# Shaping a nanobody against the RRP5 S1 domain

Target, the S1 motif domain of the *Arabidopsis thaliana* rRNA biogenesis protein RRP5: GDIFDEAKVVRIDKSGLLLELPSKPTPTPAYVSTYDAAGDEVTKLEKKFKEGNHIRVRVLGLKQMEGLAVGTLK

Starting nanobody: EVQLVESGGGLVQPGGSLTLSCAASGFTFSTNIMAWYRQAPGKKRELVAGVDGGGLAIYMDSVKGRFTISRDNAKNSVYLQMNSLRAEDTAVYYCAAIDVRNPDLDYWGQGTLVTVSS

Structure prediction before any mutation:
Amino acid sequence: GDIFDEAKVVRIDKSGLLLELPSKPTPTPAYVSTYDAAGDEVTKLEKKFKEGNHIRVRVLGLKQMEGLAVGTLK
Amino acid sequence: EVQLVESGGGLVQPGGSLTLSCAASGFTFSTNIMAWYRQAPGKKRELVAGVDGGGLAIYMDSVKGRFTISRDNAKNSVYLQMNSLRAEDTAVYYCAAIDVRNPDLDYWGQGTLVTVSS
């Protein structure tokens, strides 16, 4: 799993976070579930994260090569 | 056994519309990311749109505003509404399910052909 130090938070939802990884020529979307972001499935993510912030994410598996990464903040 | 079955592909003129459907079985549908990918002749397969169990959707830039992904968790189905179709949208479209807990495990349908031609 690759680590990206500056993934941009694009959307915060009940089920997870949508991030953009700083790739070229266009950013790669990345999804982090609430469990992988907060360690539980009940935490309100908008209390911990803000759109536009940059955070560190570890990409799980190889899905970033197929245009959608899945990651964890753990 | 996991099955993903796409339907709705066909021949359409530029500017036209199609709705693709994908019926899923054999896994816990509501906890997977559902996605549409496409592969044009001679090109790599690329993500078109995805949606998580809670309805969070993403789109590739070239289809934003023209395509809408949706899912019906009660019917284990995912849809792609494609409007304002262009020749560049010609491809085989694949339904995929991505397990958030084990994202190297994914499931793919056999694909449905969309041809956009005058």

The target site spans strands bearing R11, D13, L18, P29, Y31, L60 and V70, and a loop running from L62 to L68. Each chain is numbered sequentially, without an antibody scheme.

All structures and binding outcomes here are computed predictions, not measurements. Each candidate mutates the best nanobody so far, called the parent.

## CDR3, CDR2 and the surfaces they face

Binder I98, in CDR3, only grazes target L68 and V70. Will the target be bound less tightly after I98A?

Result: No, more tightly, by prediction, and I98A joins the parent. A98 rests against target L62 and M65, while binder Y37 gains a hydrogen bond to the M65 backbone, though binder D104 loses one to L62. The smaller side chain probably lets the target loop settle closer.

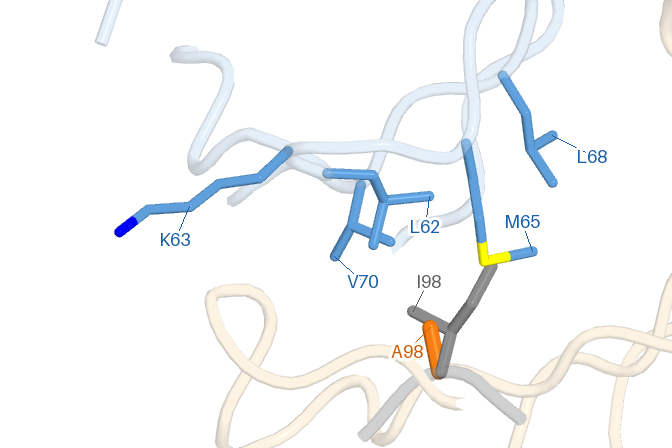
I98A, old side chain in gray and new in orange, with target L62, M65, L68 and V70 in blue. In every panel, a dashed line is a polar contact in that particular model; the text goes by what most predictions agree on, which may be fewer bonds.

Binder G55 has no steady partner, and A57 brushes target L18 and Y31. Does the G55E+A57I candidate still hold the target as well as its parent?

Result: No, it is predicted to hold far less well. No reliable binding arrangement emerges, and neither mutation can be singled out.

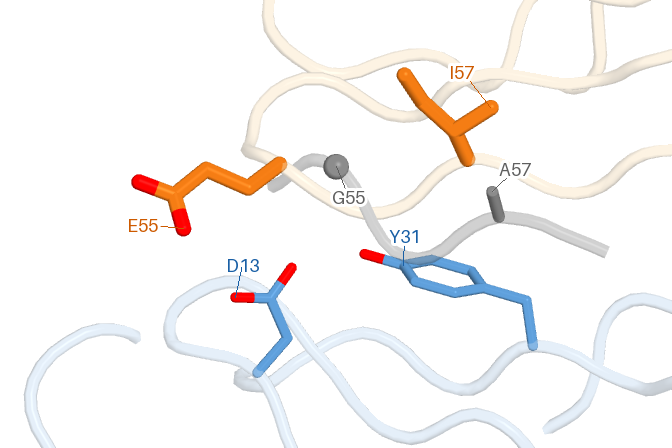
G55E+A57I with target D13 and Y31.

Binder A96 lies against target M65. After A96W, does the nanobody bind more or less avidly?

Result: Far less avidly, the prediction suggests. The nanobody cannot be placed with confidence; tryptophan may simply be too large for the space beside M65.

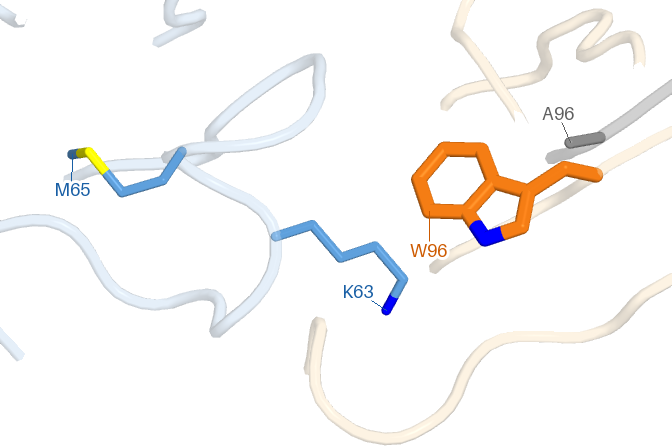
A96W with target K63 and M65.

Binder P103 touches target L60. Is P103L favourable or unfavourable for binding?

Result: Strongly unfavourable, as computed on this parent. There are no dependable contacts to interpret. Proline restricts the backbone, so its loss might unsettle CDR3 in this sequence context.

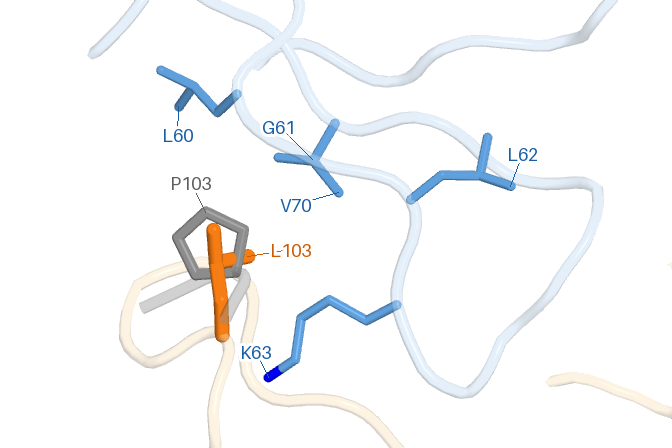
P103L with target L60, G61, L62 and V70.

Binder L56 sits against target R11 and D13, with a backbone hydrogen bond to Y31. Will the target be bound less tightly after L56Y?

Result: Yes, far less tightly in the prediction, which finds no convincing complex. A rigid aromatic ring may not fit where leucine does.

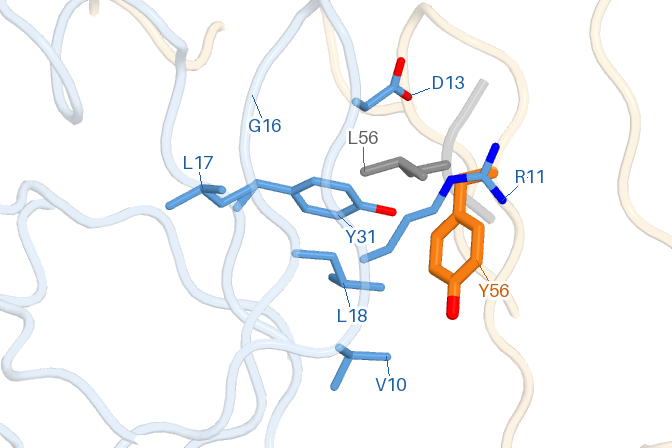
L56Y with target R11, D13, L18 and Y31.

Binder I58 covers target L18, P29 and Y31. Does the I58Y candidate hold on as well as before?

Result: Yes, about as well, as modelled, and the parent keeps I58. Y58 still meets L18 and P29 but not Y31, suggesting that this patch accepts a ring without rewarding it.

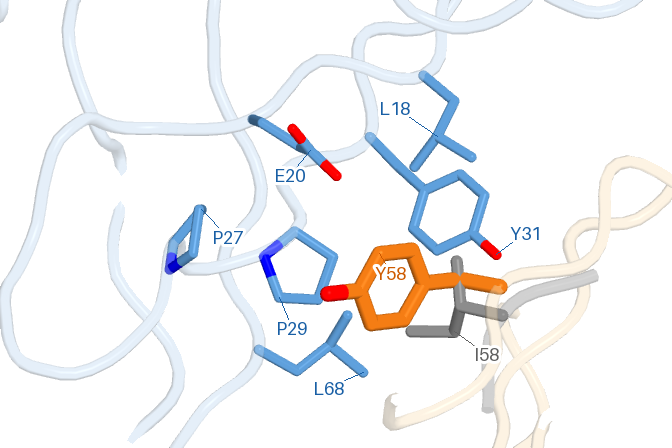
I58Y with target L18, P29 and Y31.

## The target's L62–M65 loop and Y31 strand

Binder D106 contacts target M65. After D106E, is binding more or less avid?

Result: More avid, by prediction, and D106E is carried forward. E106 lies along target L62 through M65 and hydrogen-bonds to the backbone of K63, Q64 and M65. Binder W108 also gains a hydrogen bond to target Q64. With the charge unchanged, the likely benefit is reach: an extra methylene brings the carboxylate to the loop's backbone amides.

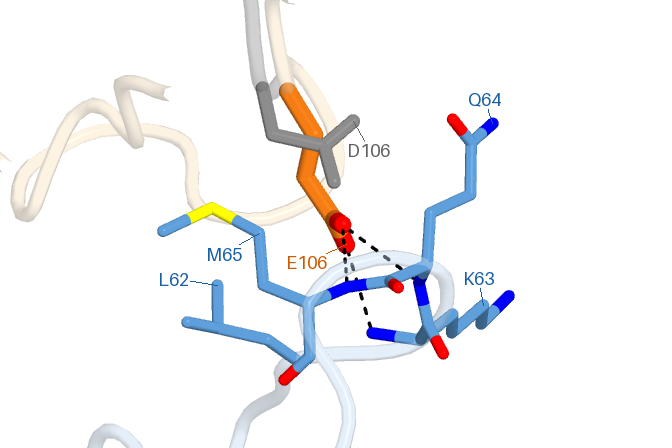
D106E with target L62, K63, Q64 and M65.

Binder V51 skims target Y31, and A57 lightly touches R11, L18 and Y31. Is V51M+A57V favourable or unfavourable?

Result: Strongly unfavourable for predicted binding. M51 finds no lasting contact, and V57 only grazes R11. Such faint contacts hardly explain the drop; either mutation might distort CDR2.

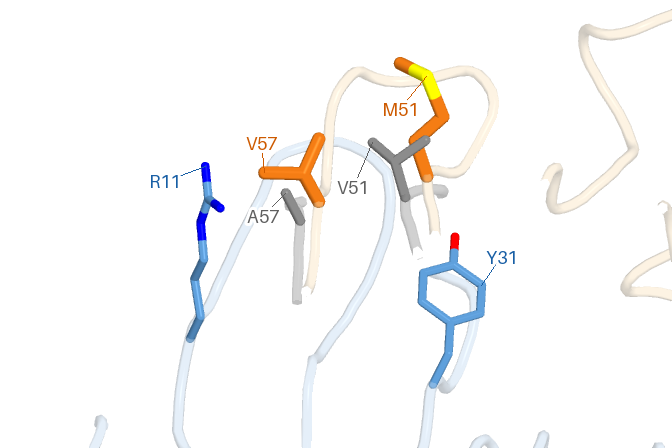
V51M+A57V with target R11 and Y31.

Binder E106 hydrogen-bonds to the backbone of target K63, Q64 and M65. Will binding be less tight after E106Y?

Result: Yes, it is expected to be far weaker. No trustworthy complex emerges, plausibly because tyrosine cannot reproduce the carboxylate's network of hydrogen bonds.

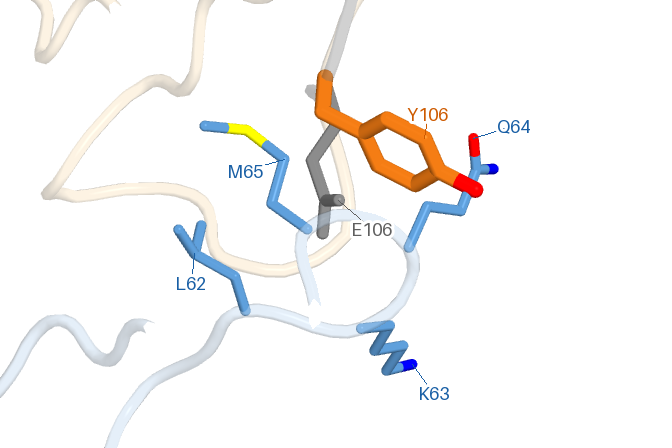
E106Y laid onto the parent's pose, with target L62 through M65.

Binder A57 sits at the fringe of target R11, L18 and Y31. Does the A57L candidate keep as good a hold?

Result: No, its computed hold is weaker. L57 merely brushes R11 and L18, while binder G50 loses a backbone hydrogen bond to target Y31, and binder L56 trades R11 for G16 and L17. The added bulk seems to shift CDR2.

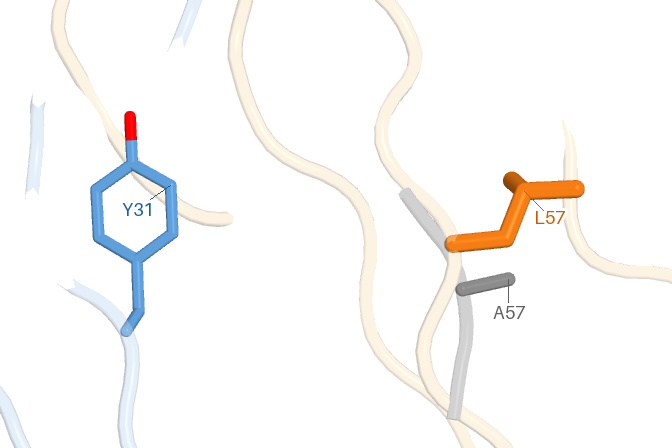
A57L with target Y31.

A57Y puts a ring in place of that same lightly engaged alanine. Does the nanobody bind more or less avidly?

Result: Less avidly, as modelled. Y57 leans on target R11 and makes a backbone hydrogen bond with it, but binder W108 loses its bond to target Q64. A local gain may come at the expense of the fit elsewhere.

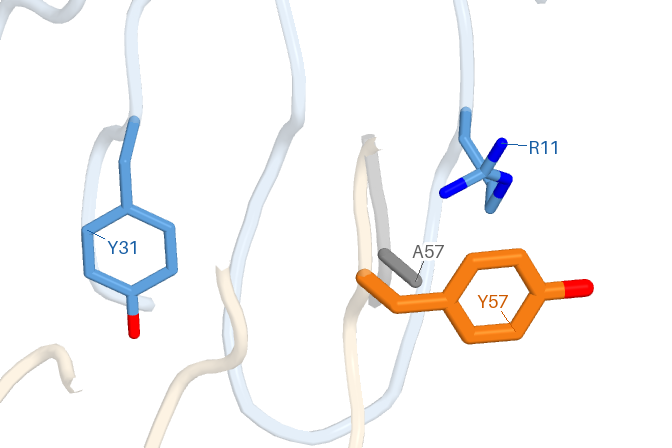
A57Y with target R11 and Y31.

## Around target D13, L60 and L62

Binder G55 lacks a stable contact, and P103 rests on target L60. Is G55N+P103L favourable or unfavourable?

Result: Favourable, by prediction, and both enter the parent. N55 makes a backbone hydrogen bond to target D13, L103 spans the hydrophobic L60 and V70, and binder V51 gains a backbone bond to target Y31. P103L alone fares badly on the earlier parent, so context appears to matter. G55N, the inherited D106E or both could account for the difference.

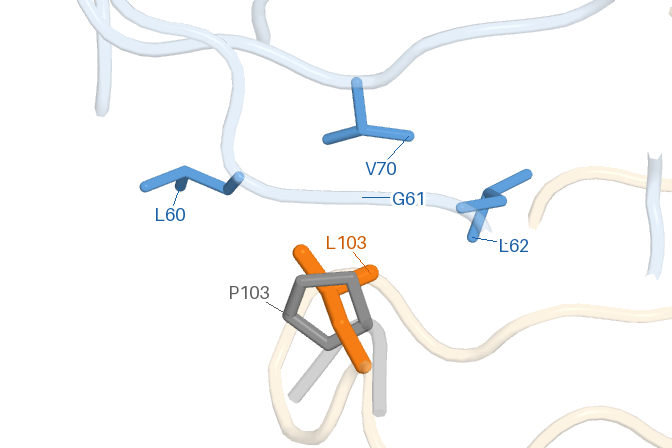
P103L with target L60, G61, L62 and V70.

Binder L56 now nestles among target R11, D13, G16, L17, L18 and Y31, while L103 covers L60 and V70. Will the target be bound less tightly after L56W+L103N?

Result: Yes, far less tightly in the computation, with no reliable placement. Tryptophan may crowd its niche, and polar asparagine may suit a greasy patch poorly, but their effects cannot be separated.

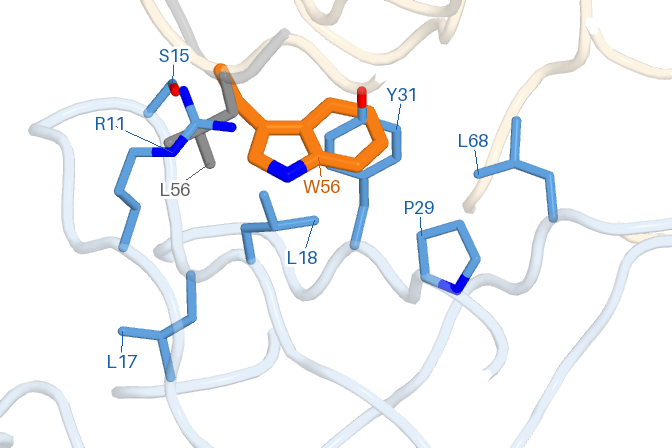
L56W laid onto the parent's pose, with target R11, L17, L18 and Y31.

Binder L103 bridges target L60 and V70. Does the L103K candidate hold the target as well as before?

Result: No, it is predicted to hold less well. K103 retains both contacts and forms a salt bridge with target D36, and binder R101 pairs with target E41, though binder E106 no longer presses against Q64. The salt bridges may not repay the cost of putting a charge beside nonpolar residues.

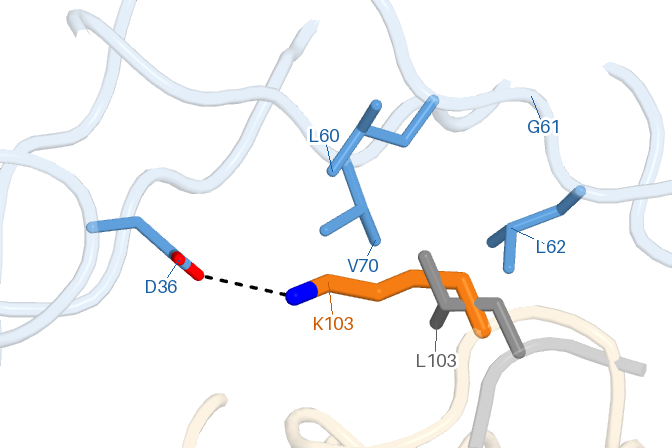
L103K with target D36, L60 and V70.

Binder A57 grazes target R11, L18 and Y31, and L103 lies on L60 and V70. After A57V+L103Y, is binding more or less avid?

Result: Far less avid, as computed. V57 only brushes L18, and Y103 meets L60 and G61 but leaves V70. Binder G50 and V51 lose their backbone bonds to target Y31, suggesting a displaced CDR2, for which either mutation could be responsible.

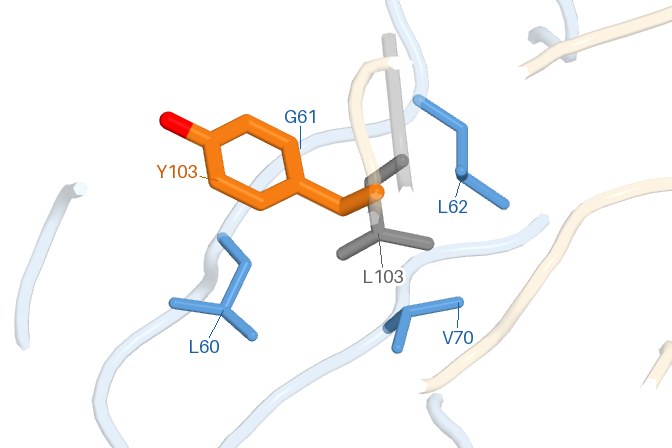
L103Y with target L60, G61 and V70.

Binder A98 tucks against target L62 and M65. Is A98L favourable or unfavourable?

Result: Strongly unfavourable in the prediction. L98 keeps only M65, and binder G50, V51 and N55 lose their backbone bonds to the target. Like the original isoleucine, leucine is probably too bulky here, with effects that reach CDR2.

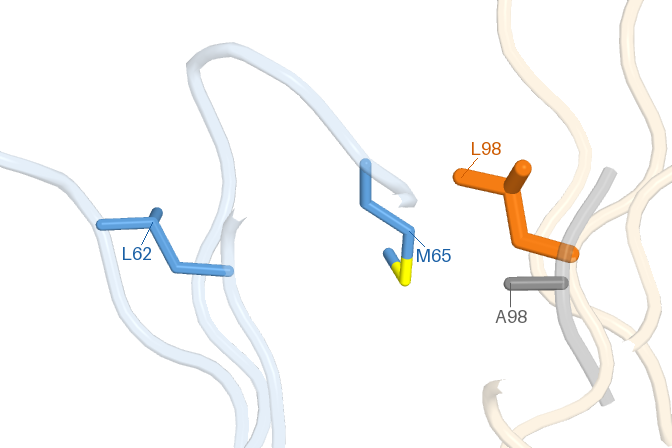
A98L with target L62 and M65.

## What this target wants from a binder

The best design carries G55N+I98A+P103L+D106E and is predicted to bind far better than the starting nanobody: EVQLVESGGGLVQPGGSLTLSCAASGFTFSTNIMAWYRQAPGKKRELVAGVDGGNLAIYMDSVKGRFTISRDNAKNSVYLQMNSLRAEDTAVYYCAAADVRNLDLEYWGQGTLVTVSS

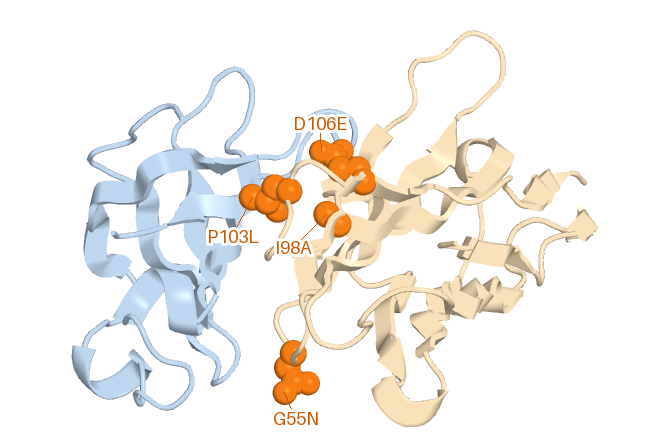
The final complex, target in pale blue and binder in pale orange, with side chains that differ from the start as orange spheres.

At the target's L62–M65 loop, the predictions favor small alanines at binder positions 96 and 98, and a glutamate at 106 that can reach the backbone. The binder's framework residues Y37 and W108 add hydrogen bonds there.

Along the target strands, they favor leucine at binder position 56, alanine at 57, and isoleucine or tyrosine at 58, with CDR2's backbone bonds to target Y31 and D13 intact. Over target L60 and V70 they favor leucine at binder position 103, though only the combination with N55 and E106 supports that choice.

The predictions argue against added bulk at binder positions 57, 96 and 98, aromatic rings at 56 and 106, and lysine at 103, even when it gains a salt bridge.